# Substitutions in a minibinder against ribosomal RNA large subunit methyltransferase H

The target is ribosomal RNA large subunit methyltransferase H from Bacteroidota.

Target sequence: MKISVWCIGKTDEKYLKDGMAIYLKRLKHYARVEWIEYKDVKPGSTPEETTHREADMILTQLKSDDFLILMDERGHSYTSVEFSAFIEKLQLQAVKHVIFLIGGAYGHHAQIRARANHAISLSMMTFSHQMVRLFLTEQLYRAFTILRNEKYHNE

Starting binder: NKEIEAYERILRRRQYEAFDLLMKLGDDKELIKKAAKIIYKGADAIEKAEEYAREGGSSEDAEEVLKDLKEALKELEEVIEELKRKIASQ

In silico complex, binder last:
């Protein structure tokens, strides 16, 4: 199973880049992993117009059998153990390509929500899309360590 | 080496705790950056311990790996307490 993380816009801060690099390097020991930072779209005059342009860009990159997961604060909430079980379930279902999409500053347009197979929330707290990048890479790494090394961890 | 394995396991679990606390912290950029540096030092110590387990090494290599794990764990425990205090004050 290939795992991709797709982001809109470049990662802004060094401490985020450094942390993502650490956990992506670690994650590559467990899985085939791809990280893509798509170029920012030209901003629209409204948040909806901007997210519409972002959705159009992403939809052209998707294949019909891609399993698309949105990172979304209204998405399904998991503990780290539950998240590891979710990843294992996708592997058992022979999903070929899983894509975690982190939106831009205004979140996701309705068109991309309609295409998505699932949506996940990492926390009850609201985070910038930049912080979600670091937390997702650590949570993916943690999920594989749970599956490979231990059935138990602090949760 | 059983001692290295024990400290690596403890450090890994404290790493998970630190990330969970960061996800509860909200927008305190200075504390997040401070905690991130300490967390990344712990991740480096874990990587060195795993390389030692795969490739082996001298007794001096094992002592260095263990020292790095212990130092990283001490720093991580201190920042975990700082994170807990900040969250409690929110």
């Amino acid at each position: 199973m290939k795992i991709s993380v797709w982001c809109i816009g470049k990662t802004d801060e060094k401490y985020l880049k450094d942390g993502m690099a650490i956990y992506l390097k670690r994650l590559k020991h467990y899985a085939r992993v791809e990280w893509i930072e798509y170029k920012d779209v030209k901003p629209g005059s409204t948040p909806e117009e901007t997210t519409h342009r972002e959705a159009d860009m992403i939809l052209t990159q998707l294949k019909s059998d891609d399993f698309l997961i949105l990172m979304d604060e209204r998405g399904h909430s998991y503990t780290s153990v539950e998240f590891s079980a979710f990843i294992e379930k996708l592997q058992l279902q022979a999903v070929k390509h899983v894509i975690f999409l982190i939106g831009g500053a205004y979140g996701h347009h309705a068109q991309i929500r309609a295409r998505a197979n699932h949506a996940i929330s990492l926390s009850m707290m609201t985070f910038s899309h930049q912080m979600v990048r670091l937390f997702l890479t650590e949570q993916l790494y943690r999920a594989f360590t749970i599956l490979r090394n231990e059935k138990y961890h602090n949760e | 080496n059983k001692e290295i394995e024990a400290y690596e396991r403890i450090l890994r679990r404290r790493q998970y705790e630190a990330f969970d606390l960061l996800m509860k912290l909200g927008d305190d950029k200075e504390l997040i950056k401070k905690a991130a540096k300490i967390i990344y030092k712990g991740a480096d110590a874990i990587e060195k311990a795993e390389e030692y387990a795969r490739e082996g090494g001298s007794s001096e290599d094992a002592e260095e790996v263990l020292k790095d794990l212990k130092e990283a764990l001490k720093e991580l425990e201190e920042v975990i307490e700082e994170l807990k205090r900040k969250i409690a004050s929110q």

All structures and binding effects here are computed, not measured.

## Trial 1: E17R/D20M

In binder helix 1, E17 has no stable partner, while D20 forms a salt bridge with target R142 and lies near target E155. E17R/D20M is predicted to reduce affinity sharply. No reliable pose emerges, possibly because methionine cannot pair with arginine's charge. The starting binder remains the working design.

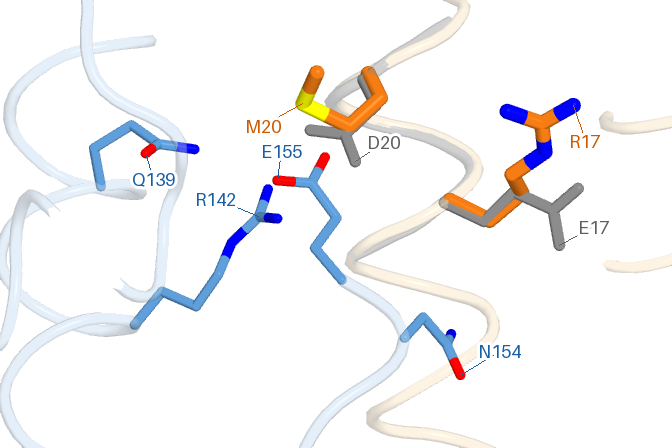
E17R/D20M laid onto the earlier pose near target R142 and E155, with old side chains gray, new ones orange and target residues blue. The close-ups each come from a single predicted structure, whose polar contacts are dashed; a bond that most other predictions lack is treated as absent in the text.

## Trial 2: Y40E/E50K

In binder helix 2, Y40 hydrogen-bonds to the backbone of target Y15 and lies against target D18, G19 and I22; E50 pairs with target R26. Relative to the working design, predicted affinity is greatly lowered. The variant cannot be placed reliably; lost ring packing and repulsion from target D18 and R26 are plausible causes.

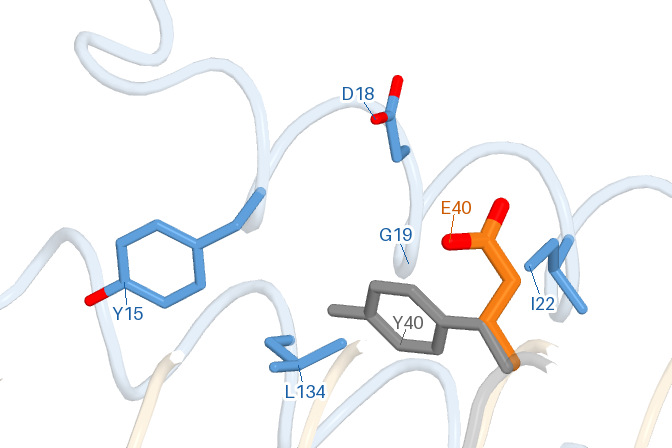
Y40E laid onto the earlier pose beside target Y15, D18, G19 and I22.

## Trial 3: F19H/K29Q

Binder F19, in helix 1, nestles among target Y23, L134, F135 and E138, while K29, in helix 2, pairs with target E13. Introducing F19H/K29Q lowers predicted affinity steeply. The binding geometry is uncertain. Histidine may be too polar for this largely hydrophobic pocket, though the salt bridge is also removed.

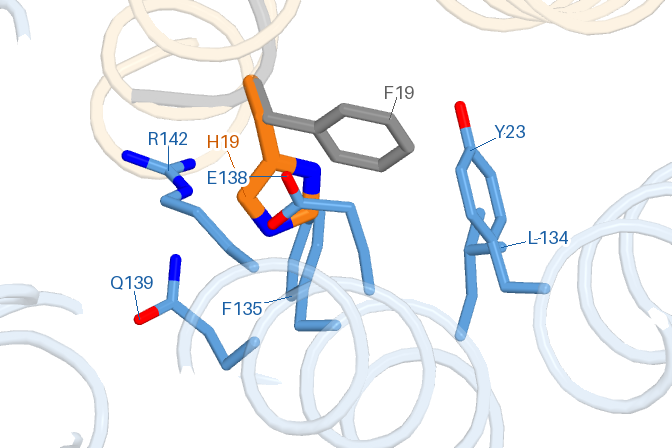
F19H on the earlier pose among target Y23, L134, F135 and E138.

## Trial 4: K24F/A43F

Binder K24, in helix 1, grazes target M125, and A43, in helix 2, grazes target I22 and Y23. With K24F/A43F, the target is expected to find the binder a far looser partner. No convincing complex forms; perhaps a ring cannot fit where alanine sits, although neither substitution is tested alone.

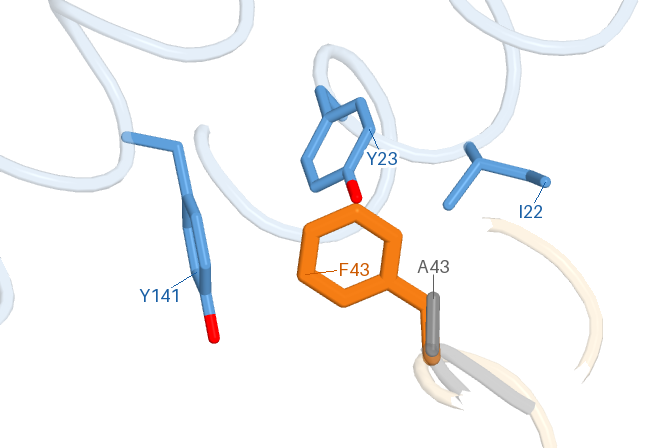
A43F superimposed on the earlier pose near target I22, Y23 and Y141.

## Trial 5: F19K/E47W

Binder F19 occupies the pocket by target L134 and F135, and E47, in helix 2, forms a salt bridge with target K25. F19K/E47W yields a much looser predicted binder than the working design. Its placement is unresolved, and burying lysine's charge among hydrophobic side chains is a likely cost.

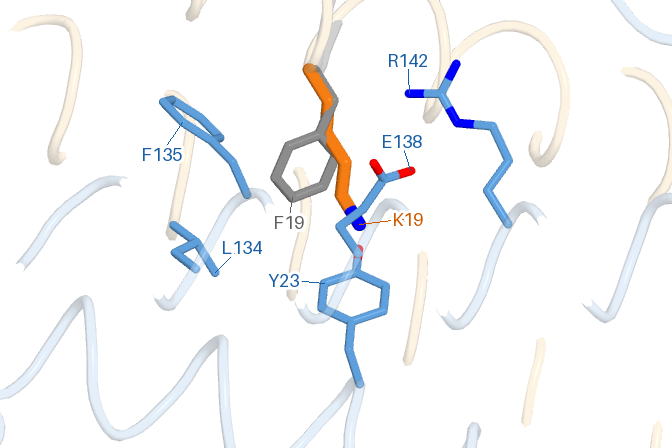
F19K on the earlier pose among target Y23, L134, F135 and E138.

## Trial 6: K29T/E50L

Binder K29 and E50 form salt bridges with target E13 and R26, respectively. K29T/E50L is predicted to be roughly affinity-neutral and is not kept. Neither new residue holds a contact, and binder R12 loses both its hydrogen bond to target Y141 and its proximity to target R26. The bridges seem dispensable, perhaps because water competes for these charges.

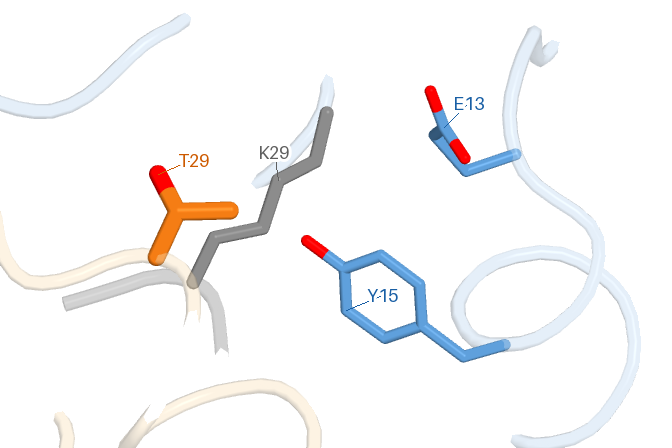
K29T beside target E13 and Y15.

## Trial 7: R9L/R13W

In binder helix 1, R9 has no lasting contact and R13 rests against target N154. With R9L/R13W, computed affinity falls far below that of the working design. No dependable pose results. Tryptophan might crowd the target's C-terminal loop, but the sparse original contacts do not explain so large a loss.

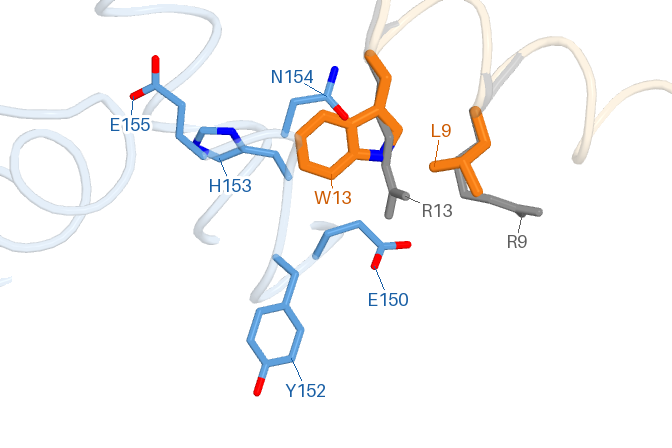
R9L/R13W on the earlier pose near target Y152, H153 and N154.

## Trial 8: Q15L/K29E

Binder Q15, in helix 1, brushes target Y23, and K29 pairs with target E13. Introducing Q15L/K29E lowers predicted affinity. L15 finds no steady partner, and E29 sits near the like charge of target E13. Binder M23 and I46 gain packing against target Q139 and R26, respectively. Since threonine is tolerated at position 29, repulsion is a likelier cause than the missing bridge.

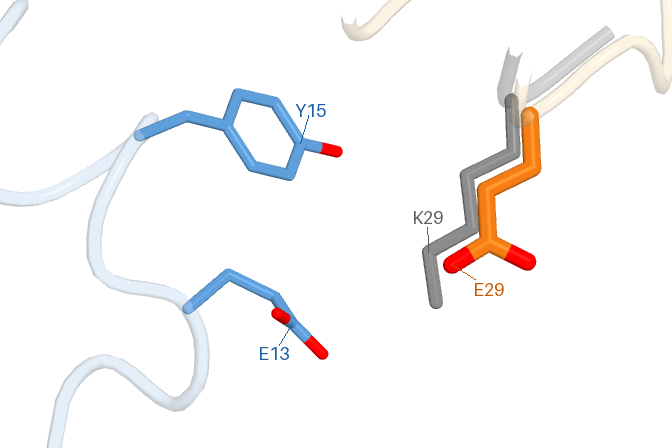
K29E beside target E13 and Y15.

## Trial 9: L22K/A36M

Binder L22, in helix 1, leans on target F135, while A36, in helix 2, just reaches target Y15. With L22K/A36M, the target is predicted to find a much looser partner. The pose changes: K22 hydrogen-bonds to target H118 and the N117 backbone, and M36 meets target A116 and H118. Added charge or bulk may disfavor the original hydrophobic site.

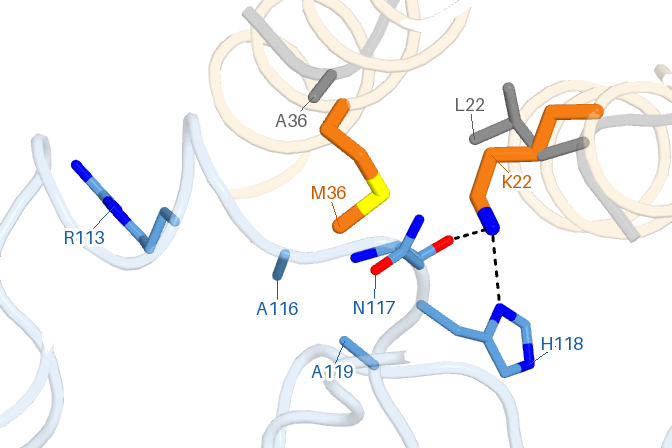
L22K/A36M near target A116, N117 and H118, with the old binder laid onto the new pose.

## Trial 10: F19T/D20K

Binder F19 fills the pocket beside target F135, and D20 pairs with target R142. F19T/D20K gives a far looser modelled binder than the working design. No trustworthy arrangement appears. Threonine probably underfills the pocket, while lysine brings a positive charge toward the arginine.

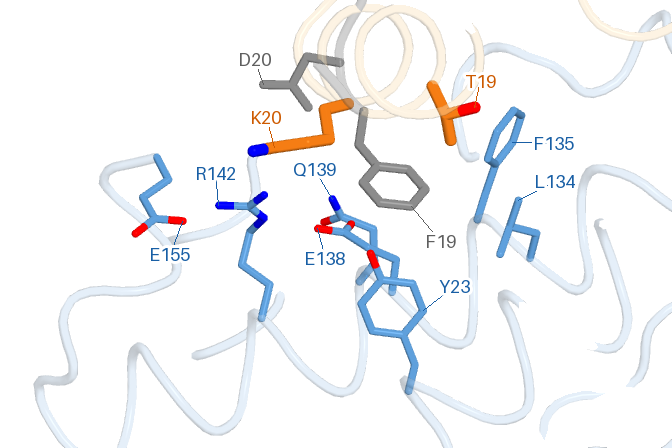
F19T/D20K with target Y23, F135, E138 and R142.

## Trial 11: Y16F/I32V

Binder Y16, in helix 1, lies against target R142 and H153, with a backbone hydrogen bond to R142 and another hydrogen bond to target T145. Binder I32, in helix 2, contacts target Y15 and M131. Y16F/I32V is predicted to enhance affinity and becomes the working design.

F16 keeps the R142 interactions, loses T145 and packs against target Y141. V32 retains only M131, and binder M23 gains target Q139. Without its hydroxyl, the ring may settle better, though this trial cannot separate the substitutions.

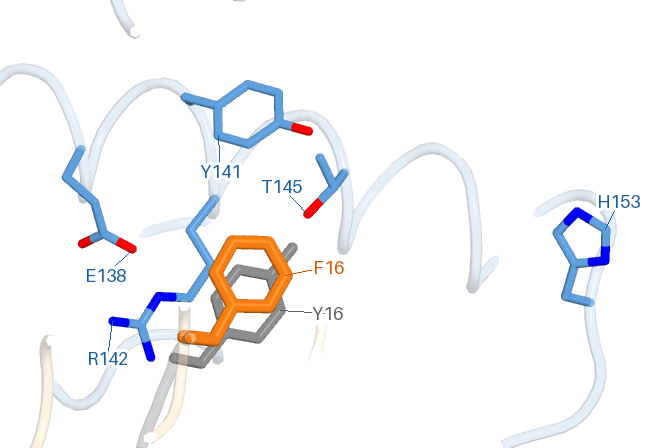
Y16F among target Y141, R142, T145 and H153.

## Trial 12: F16N/D20G

Binder F16 rests on target Y141 and R142, and D20 pairs with that same arginine. With F16N/D20G, predicted affinity is greatly lowered relative to the working design. The pose is undetermined. Both side-chain holds on R142 presumably disappear, and glycine may also destabilize helix 1.

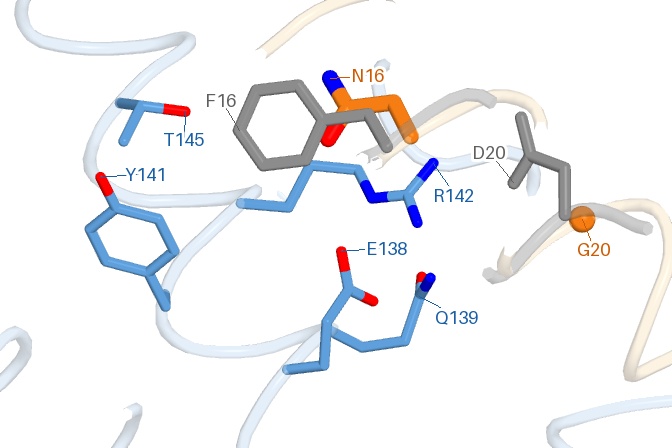
F16N/D20G near target Y141, R142 and T145.

## Trial 13: A36L/E47D

Binder A36 makes only glancing contact with target Y15, and E47 pairs with target K25. Introducing A36L/E47D raises predicted affinity, and both substitutions join the working design.

L36 packs against target Y15 and L134, and binder K29 now also meets Y15. D47 loses the salt bridge and merely skims target R26. Leucine plausibly fills a hydrophobic gap, but its contribution is not isolated.

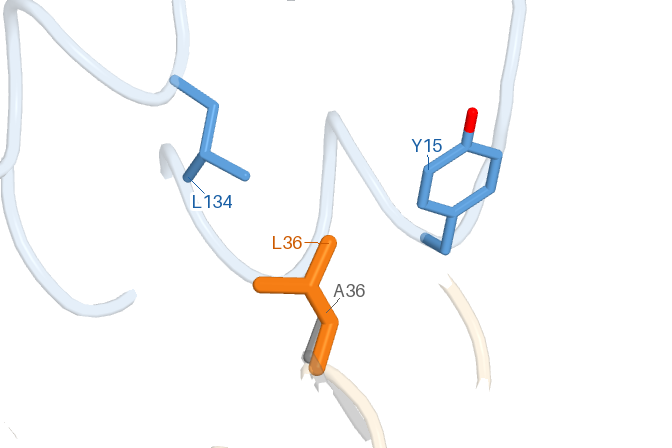
A36L beside target Y15 and L134.

## Trial 14: F19N/I46D

Binder F19 contacts target Y23, L134, F135 and E138, while I46, in helix 2, brushes target R26. With F19N/I46D, the target is expected to find a looser partner. N19 hydrogen-bonds to Y23 and touches E138, D46 bridges to R26, and binder K29 leaves target Y15. The new polar bonds apparently cannot repay the lost hydrophobic packing.

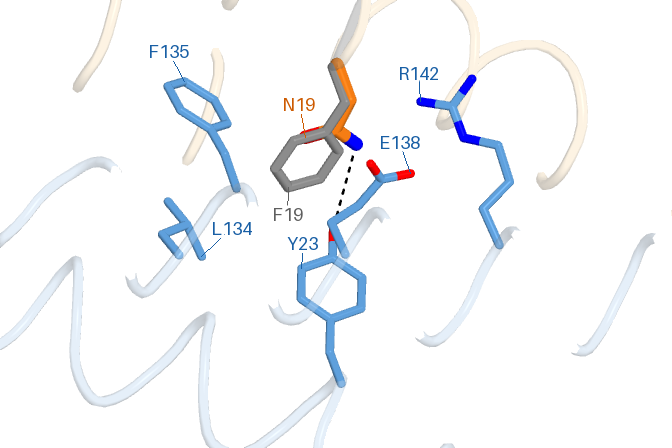
F19N among target Y23, L134, F135 and E138.

## Trial 15: F16Q/L36W

In the working design, F16 touches target Y141, R142, Y152 and H153, and L36 touches target Y15 and L134. F16Q/L36W produces a far looser predicted binder. It has no well-defined pose. Glutamine gives up aromatic packing, and tryptophan may overfill the space that suits leucine.

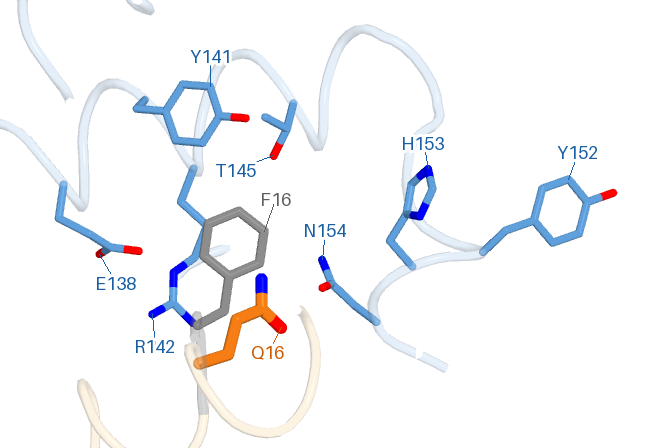
F16Q among target Y141, R142, Y152 and H153.

## Trial 16: R13E/V32I

Binder R13 now lies against target Y152, and V32 grazes target M131. R13E/V32I is computed to be about affinity-neutral and is not kept. E13 of the binder has no stable contact, while I32 still only grazes M131. Restoring isoleucine costs little here, hinting that Y16F matters more in trial 11.

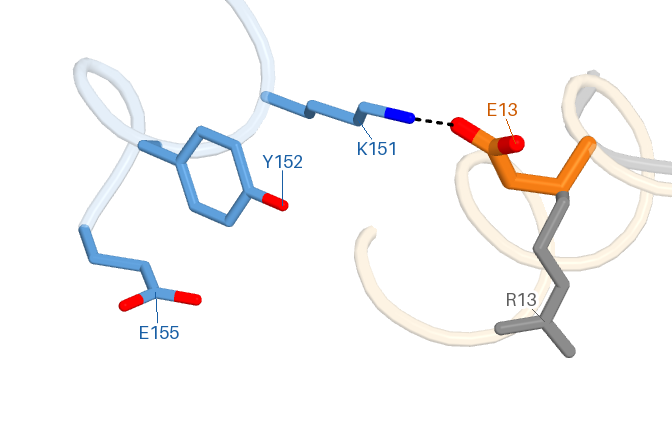
R13E near target K151, Y152 and E155.

## Trial 17: R12I/K24L

Binder R12, in helix 1, hydrogen-bonds to target Y141, touches target Y152 and sits near the like charge of target R26; K24 skims target M125. With R12I/K24L, predicted affinity is essentially unchanged, and the working design stays. I12 keeps Y152, L24 still skims M125, and binder R9 gains target K151. Relief of repulsion may offset the lost hydrogen bond.

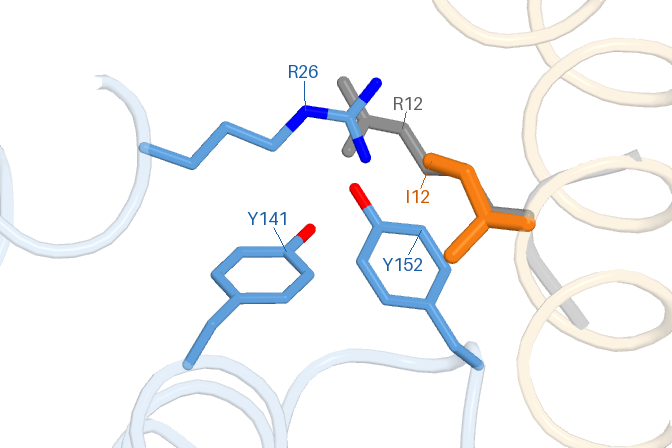
R12I with target R26, Y141 and Y152.

## Trial 18: K33L/Y40I

In binder helix 2, K33 rests on target Y15. Binder Y40 covers target Y15, D18, G19 and I22 and hydrogen-bonds to the Y15 and G19 backbones. Introducing K33L/Y40I lowers predicted affinity. L33 preserves its contact, but I40 loses Y15 and the hydrogen bonds, suggesting that tyrosine's reach and hydroxyl matter.

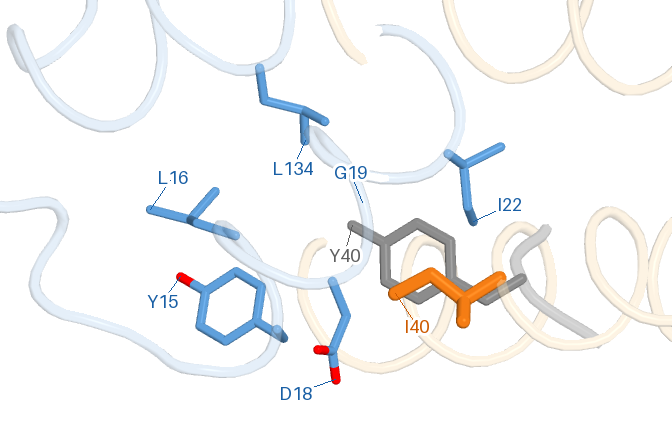
Y40I beside target Y15, D18, G19 and I22.

## The design with Y16F/I32V/A36L/E47D

The best design overall carries the substitutions of trials 11 and 13. It is predicted to bind far better than the start, with a confidently modelled interface.

Final binder: NKEIEAYERILRRRQFEAFDLLMKLGDDKELVKKALKIIYKGADAIDKAEEYAREGGSSEDAEEVLKDLKEALKELEEVIEELKRKIASQ

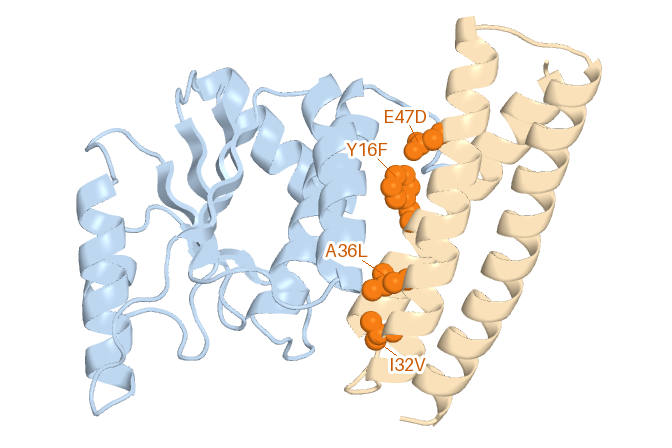
The whole final complex, with the target pale blue, the binder pale orange and the side chains of Y16F/I32V/A36L/E47D as orange spheres.

## What this target wants from a binder

Because substitutions come in pairs, preferences at single positions are inferences. On binder helix 1, the predictions favor phenylalanine at 16 against target Y141 and R142, phenylalanine at 19 among target Y23, L134 and F135, and an acid at 20 for target R142. Hydrophobic side chains at 22 and 23 cover target F135. On helix 2, they favor leucine at 36 against target Y15 and L134, tyrosine at 40 to reach the target backbone, and probably a small residue at 43 beside target I22.

Binder positions 12 and 32 tolerate the alternatives tried, and the salt bridges from 29, 47 and 50 appear optional. The predictions disfavor polar or charged replacements at 16, 19, 22 and 40, loss of the acid at 20, an acid at 29 facing target E13, and bulky aromatic rings at binder positions 13, 36 and 43.